# Side-chain swaps in a minibinder against DnrO

The target is the DnrO protein from Burkholderiales.

Target sequence: MNHVPLLLSRLWRTVAVALVTALSATACSHLHGGHDHGADHGALTLNNGQKWPTDAALRQGMSSVRALVNPLPAGAAPSAEQAQRIATGVQAQVAYMVQNCKLEPKADAVLHVLIADLIKGADELGAATTRGAGLGRIHDALKQYPDYFAPSGW

Starting binder sequence: QSVEEIREKMKKVGEETFEEAYKEAEERKPGELNKEEFKKIFEEKFNKQLERYKEEAREAKDPEDMESYYLIGEKYKLGFIVQINLLIQ

The two are predicted to dock like this:
């Protein structure tokens, strides 16, 4: 098909929606820089003992993720249809946040850890055997968010 | 360099790398775009560019720029990998 130029143009215009790396990040960084040492993964840190400020895009994206899962508390058993809807919505909000958040680099590193967990949770929602764990992982990431950031209106 | 300049650079690298990786994946197997192969090609190309910018900052003795490229670049890499998931279900 010779629609590649138009498809590529539309692809990256829709790129305002982005995310999952967990698989590609498979142990490689863990193998290259020395295992669980600092260069190979983000860590959840505070800003000299204080929570990081948020921007509007971060608050919007995280609030949208929360709204997607609020009807289903941790431990609930979502249907396949509910799981698909949540997984797609979570990935869309992670893409939105990556594209639009303008945080300082160390806060971006903290955000990176949270969204990696959101993405892993969304991936786990894709199979019946991991669906419950996936929902729980998304809820856990939402619980961690106000421990490291200071989101108004949370 | 300002953090905003680094952010815009990593975003542009991500966009260009995404397009290049799509073209290569399509050329390897026309009409059979594989999500995992696309991600692999993208990550390899993006990592190469990210390492180049980090090395340039290191040679310029600018550890803050080197750290910014790393942290911001890793976030954009993750974001573009996700876009592959959303576009190729």

All structures and binding outcomes here are computed predictions, not measurements.

## Trial 1

What does E36Q/Y76H, in the binder's second and third helices, do to the starting design?

Result: The pair underperforms in silico and is dropped. Binder position 36 has no lasting contact with the target as either residue. Y76 grazes the target's V98 and Q99, whereas H76 grazes only V98, and the binder repositions. A smaller, more polar ring may suit the valine less well, but the two swaps cannot be judged separately.

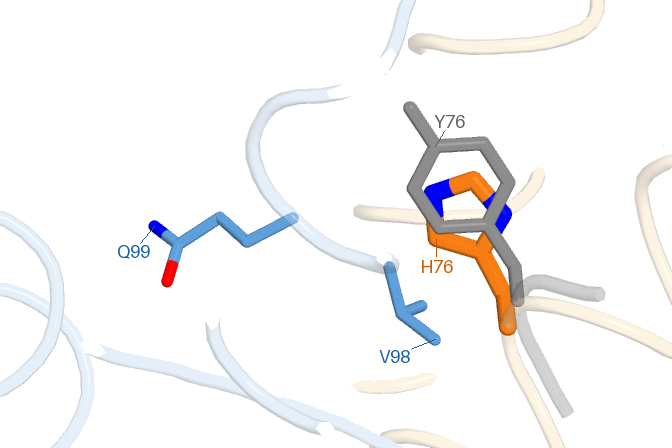
Binder swap Y76H beside target V98 and Q99, with the old side chain gray, the new one orange and target residues blue. Each close-up shows one of several predicted models, with close polar atoms joined by dashes; the text counts only contacts that most of the models share.

## Trial 2

How does the binder fare with E43P/E67K?

Result: A large predicted loss leaves the starting design as the current lead. Binder E43 has no regular target partner, and E67 only brushes the target's K106. The variant cannot be placed reliably on the target. Proline may disrupt the second helix, and K67 may repel that target lysine, though neither effect is isolated.

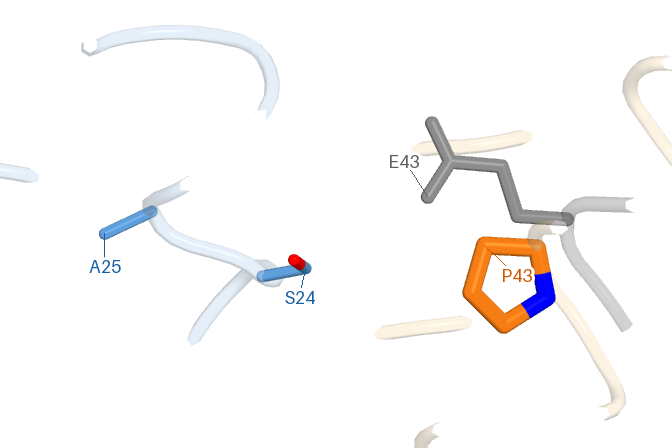
Binder swap E43P with target S24 and A25.

## Trial 3

What follows from K75Y, in the binder's third helix?

Result: This swap is predicted to be harmful and is not kept. Binder K75 lies against the target's V98 and D108, forming a salt bridge with the aspartate. In an altered pose, Y75 keeps V98, reaches L111 and hydrogen-bonds to the backbone of target M97. These additions apparently do not make up for the lost charge pair.

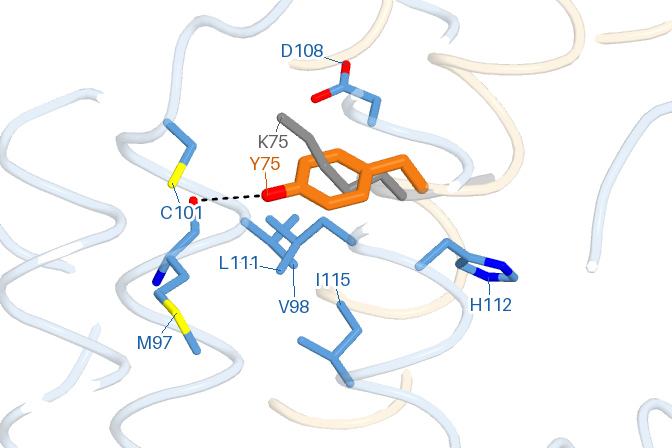
Binder swap K75Y among target M97, V98, D108 and L111.

## Trial 4

How does E43K/G79H compare with the current lead?

Result: It underperforms by a wide margin in silico and is discarded. Binder E43 makes no persistent target contact, while G79 just reaches the target's V98. No dependable binding arrangement emerges for the variant. Histidine may crowd a spot where glycine allows a close approach, but the charge reversal in the second helix could also contribute.

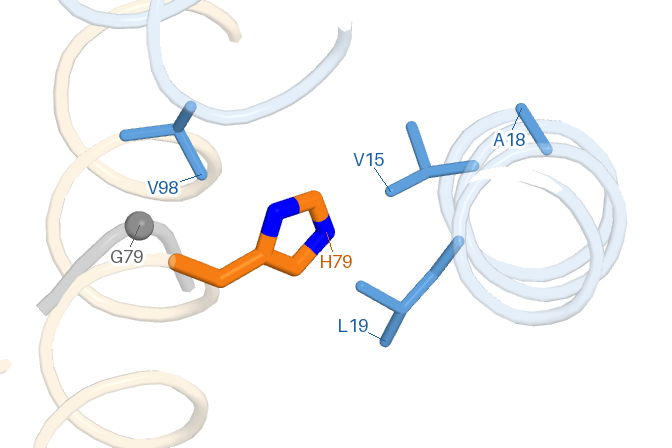
Binder swap G79H with target V15, A18, L19 and V98.

## Trial 5

What is the effect of E74N, in the binder's third helix?

Result: The swap is predicted to be harmless but brings no advantage, so the current lead stays. Glutamate and asparagine both skim the target's H112, suggesting that this marginal contact does not need a negative charge. The binder moves and its E4 gains a salt bridge to target K102, without a net benefit.

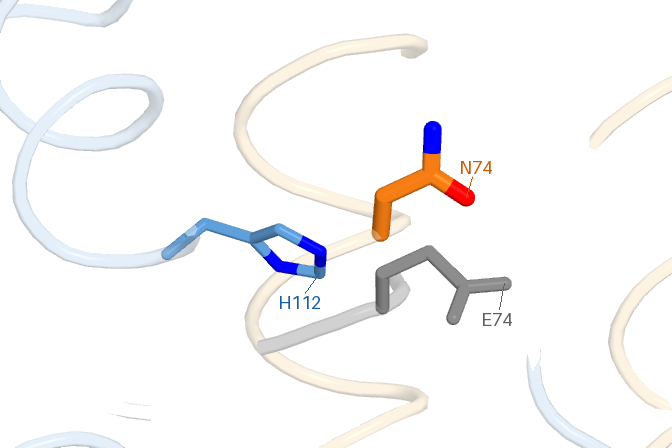
Binder swap E74N next to target H112.

## Trial 6

What happens with K23W, in the binder's first helix?

Result: Predicted binding is essentially unchanged, and the swap is left behind. Binder K23 does not engage the target consistently, whereas W23 rests against target V4 as the binder settles differently. Tryptophan is a reasonable chemical partner for valine, but an added nonpolar contact does not necessarily improve a design.

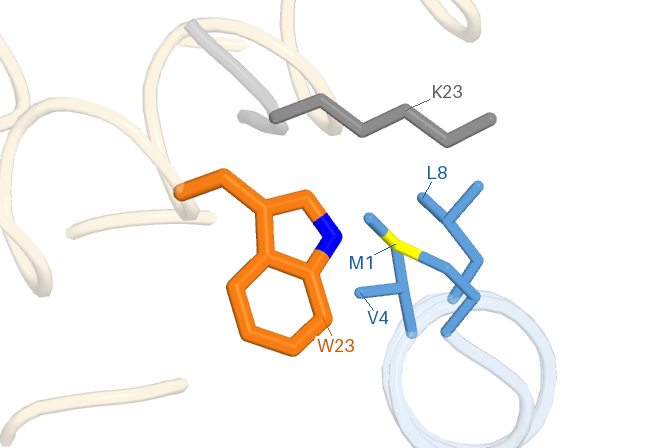
Binder swap K23W with target M1, V4 and L8.

## Trial 7

How does Q83A, in the binder's third helix, turn out?

Result: It brings a predicted loss and is rejected. Binder Q83 lightly contacts the target's V15, A16 and L19. In a changed pose, A83 sits against target W12 instead, and binder F18 meets target L8. Alanine gives up both length and polarity, but the contacts do not show why the trade is unfavorable.

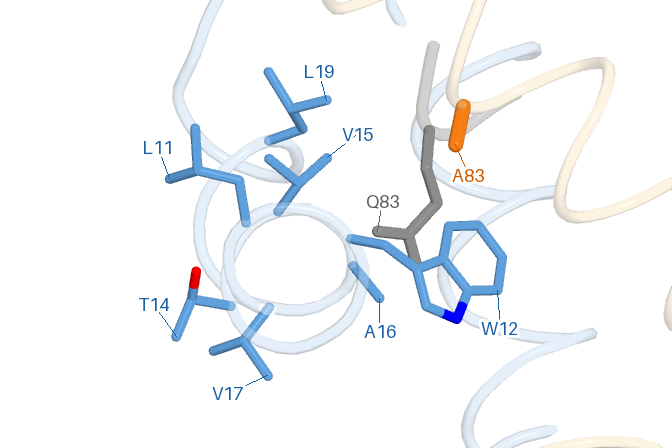
Binder swap Q83A with target W12, V15, A16 and L19.

## Trial 8

What does E15Q/G79Y do to the design?

Result: The variant underperforms the current lead in silico, so neither swap is retained. Binder position 15 stays against target W12. Where G79 only grazes target V98, Y79 contacts A95, V98 and Q99 and hydrogen-bonds to Q99. The binder also reorients, pairing its E4 with target K102 and laying its Y70 against target H41. These richer contacts do not explain the loss; accommodating the ring, or removing the charge at 15, may carry a cost.

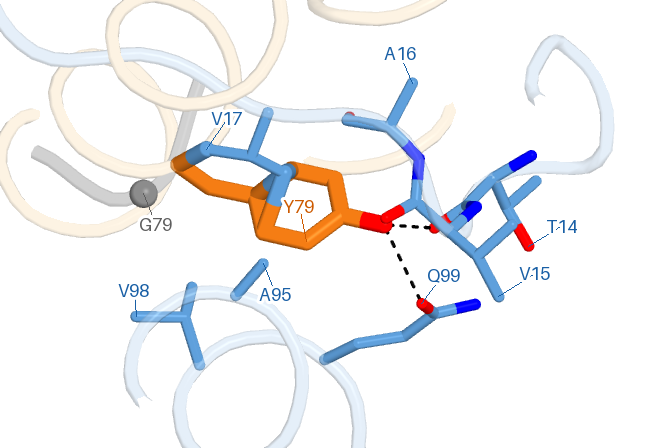
Binder swap G79Y with target A95, V98 and Q99.

## Trial 9

What comes of Q83S?

Result: The design performs about as well as the current lead in silico, and the lead stands. With the binder repositioned, S83 brushes the target's W12 and A95 in place of V15, A16 and L19. Since serine is tolerated and alanine is not, polarity may matter more than length here, although no hydrogen bond appears to support that idea.

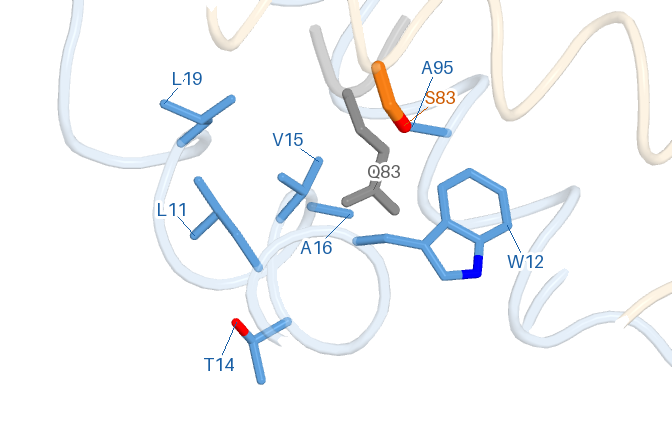
Binder swap Q83S with target W12, V15, A16, L19 and A95.

## Trial 10

How does the binder respond to F46Y, in its second helix?

Result: This is a predicted gain, and the variant becomes the current lead. Neither ring holds a contact with the target. The binder nevertheless moves, and its E4 forms a salt bridge with target K102. That bridge also appears in trials 5 and 8 without a gain, so it is an incomplete explanation. The added hydroxyl presumably acts indirectly, perhaps on how the helices sit together.

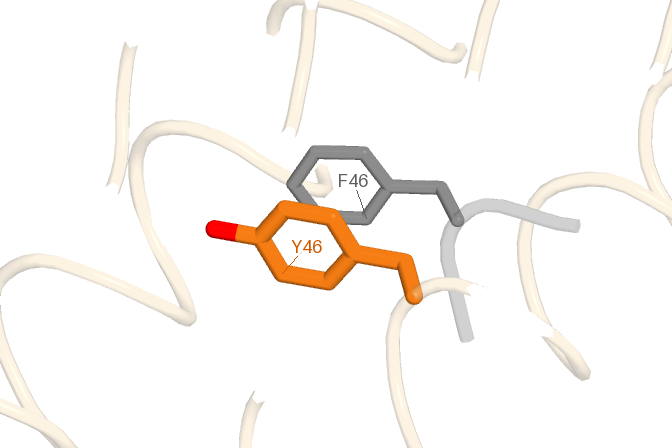
Binder swap F46Y, with no target residue near enough to draw.

## Trial 11

What does E4I/K75H do on the F46Y background?

Result: The pair is predicted to be very harmful and is dropped. Binder I4 loses the salt bridge to target K102, and H75 keeps target V98 but loses D108. In the rearranged complex, binder R7 takes over D108 and binder V82 reaches target V20, while binder Y76 and L86 leave target V98 and A92, respectively. The loss fits the importance of lysine suggested by K75Y, as histidine is shorter and mostly neutral, but E4I may share responsibility.

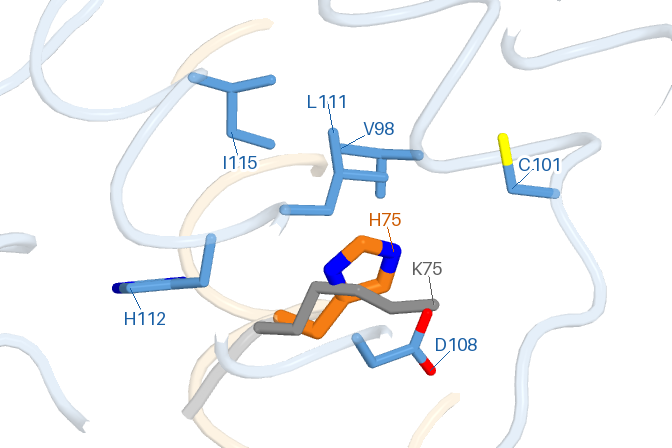
Binder swap K75H with target V98, D108 and H112.

## Trial 12

How does K61G/Y76F, in a binder loop and the third helix, compare?

Result: It outperforms the current lead in silico, and both swaps carry forward alongside F46Y. Binder position 61 stays off the interface, and F76 rests on target V98 just as Y76 does in the preceding lead. Removing the hydroxyl may suit this nonpolar neighbor, consistent with the loss in the trial containing the more polar H76. Glycine could also ease the loop's turn, so neither swap can take the credit.

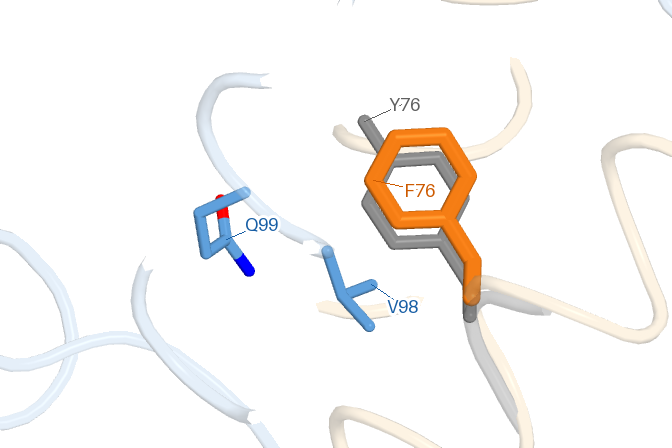
Binder swap Y76F beside target V98 and Q99.

## Trial 13

What is the outcome of G79K/Q83L, a turn apart in the binder's third helix?

Result: The predicted loss is large, and the current lead is unchanged. In that lead, binder G79 grazes target V98 and Q83 lies against target W12. The variant has no trustworthy modelled placement. A long, charged side chain at 79 may obstruct the approach, and leucine, like alanine earlier, removes polarity at 83. Either could be responsible.

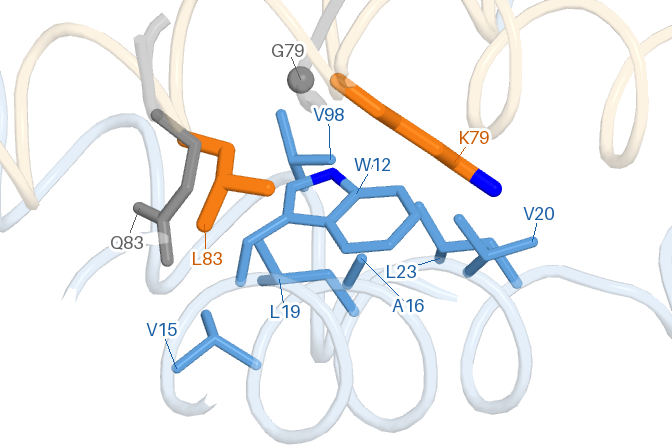
Binder swaps G79K and Q83L with target W12, V15, A16, L19 and V98.

## Trial 14

How does the design fare with the adjacent swaps L78R/G79W?

Result: It heavily underperforms in silico and is set aside. Binder L78 nestles against the target's H112, I115, A116 and I119, with G79 skimming V98. The variant's position on the target is too uncertain to read contacts from. Arginine brings charge to a mostly nonpolar patch and tryptophan adds considerable bulk, so crowding is plausible. Every replacement of G79 has accompanied a loss, though always with a second swap.

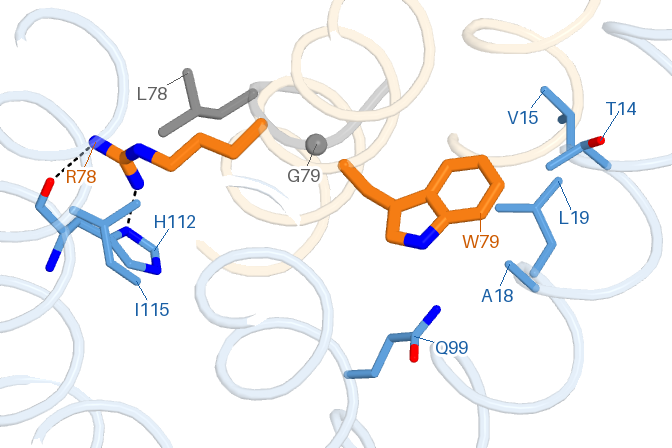
Binder swaps L78R and G79W with target A18, L19, H112 and I115.

## Trial 15

What happens with L71K, in the binder's third helix?

Result: This single swap is predicted to be very harmful and is not adopted. Binder L71 covers the target's P105 and K106, whereas K71 contacts A109 instead. As the binder moves, its E15 leaves target W12 and its L78 leaves target I115 and A116. Leucine probably anchors the helix against the proline ring, while lysine offers a poorer nonpolar surface and may be repelled by K106.

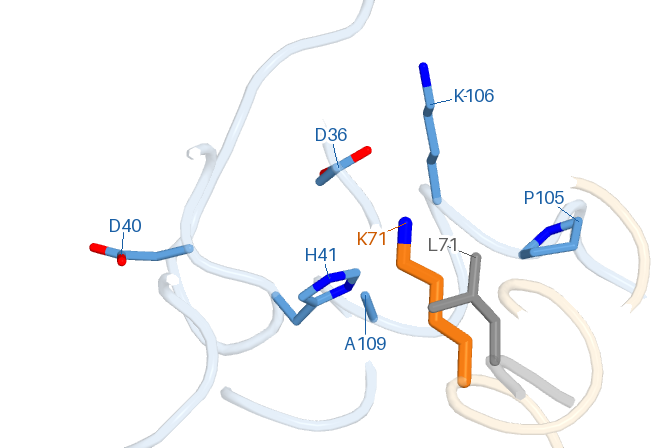
Binder swap L71K with target P105, K106 and A109.

## Trial 16

What does K11F/E16V, in the binder's first helix, do?

Result: A predicted loss keeps the current lead in place. Binder F11 presses on target Q99, which K11 only brushes, while position 16 remains out of contact. The complex adjusts, separating binder Y22 from target L8 and binder L71 from target K106. The new contact may come at the expense of established ones, and valine is also a poorer helix former than glutamate.

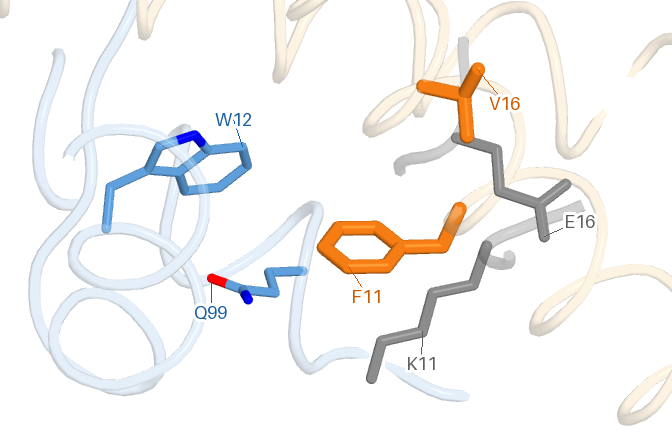
Binder swaps K11F and E16V with target W12 and Q99.

## Trial 17

How does I81T/Q89V, in the binder's third helix and tail, turn out?

Result: The pair underperforms in silico and is not carried forward. Neither position maintains a target contact before or after, although the binder shifts and its L71 loses target K106. The contacts explain little here. Threonine might weaken the binder's own nonpolar packing, but it is not tested alone.

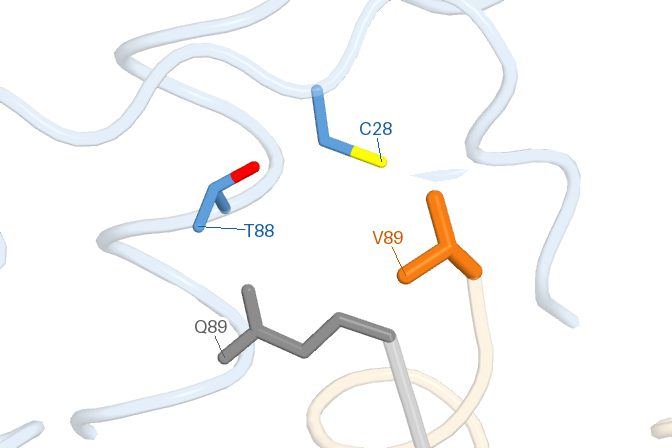
Binder swap Q89V with target C28 and T88.

## Trial 18

What is the effect of L78S, in the binder's third helix?

Result: The swap is predicted to be helpful and joins the current lead. Binder L78 contacts the target's H112, I115, A116 and I119. Of these, S78 keeps only H112, now with a hydrogen bond, and its backbone hydrogen-bonds to the backbone of target loop residues A18 and L19. Binder K75 also gains target H112, while binder L71 loses target K106. The small, polar side chain may make room for the loop, which the bulky L78R/G79W pair would be unlikely to do.

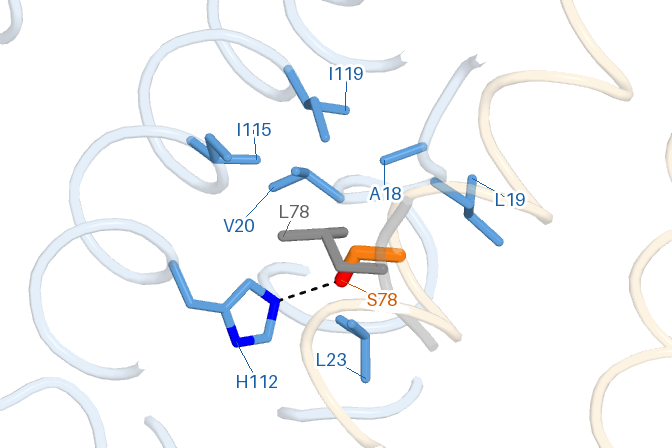
Binder swap L78S with target A18, L19, H112, I115 and I119.

## What the predictions favor

The best design carries F46Y/K61G/Y76F/L78S. It outperforms the start by a wide margin in silico, and its interface is modelled with confidence.

Final binder sequence: QSVEEIREKMKKVGEETFEEAYKEAEERKPGELNKEEFKKIFEEKYNKQLERYKEEAREAGDPEDMESYYLIGEKFKSGFIVQINLLIQ

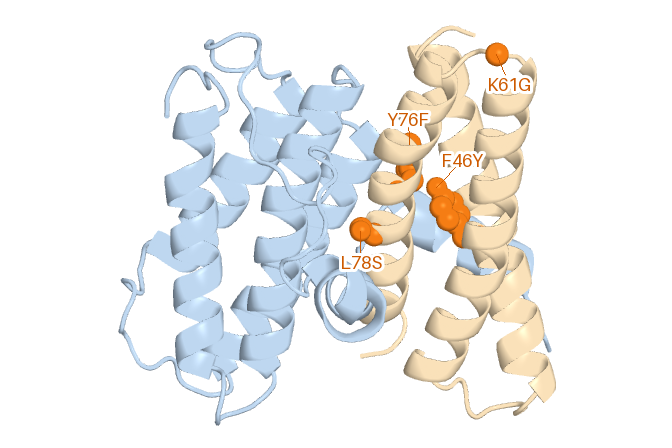
The final complex, with the target pale blue, the binder pale orange and side chains that differ from the start as orange spheres.

The binder's third helix carries most of the interface. The predictions favor leucine at binder 71 against target P105 and A109, lysine at 75 to pair with target D108, and a small polar residue at 78 beside target H112. Phenylalanine at 76 suits target V98, although it is only tested together with G61. Away from the interface, tyrosine is favored at binder 46.

Binder S78, G79, V82 and Q83 make backbone hydrogen bonds with the target's V17–L19 loop, and binder I81 lies against it. Keeping glycine at 79 and a polar residue at 83 therefore looks prudent. Nearby, binder N85 and L86 meet target Q91 with a hydrogen bond and a nonpolar contact, respectively.

The first helix adds binder V3 on target P105, R7 on K102 and L103, E15 on W12, and the rings of F18 and Y22 on L8. Most of these positions are never varied, so their needs are inferred from contacts.

The predictions argue against lysine at binder 71, giving up the charge at 75, alanine at 83 and, less certainly, bulk at 79 or proline in the second helix. Large rings added just to gain contacts bring no predicted benefit in these trials.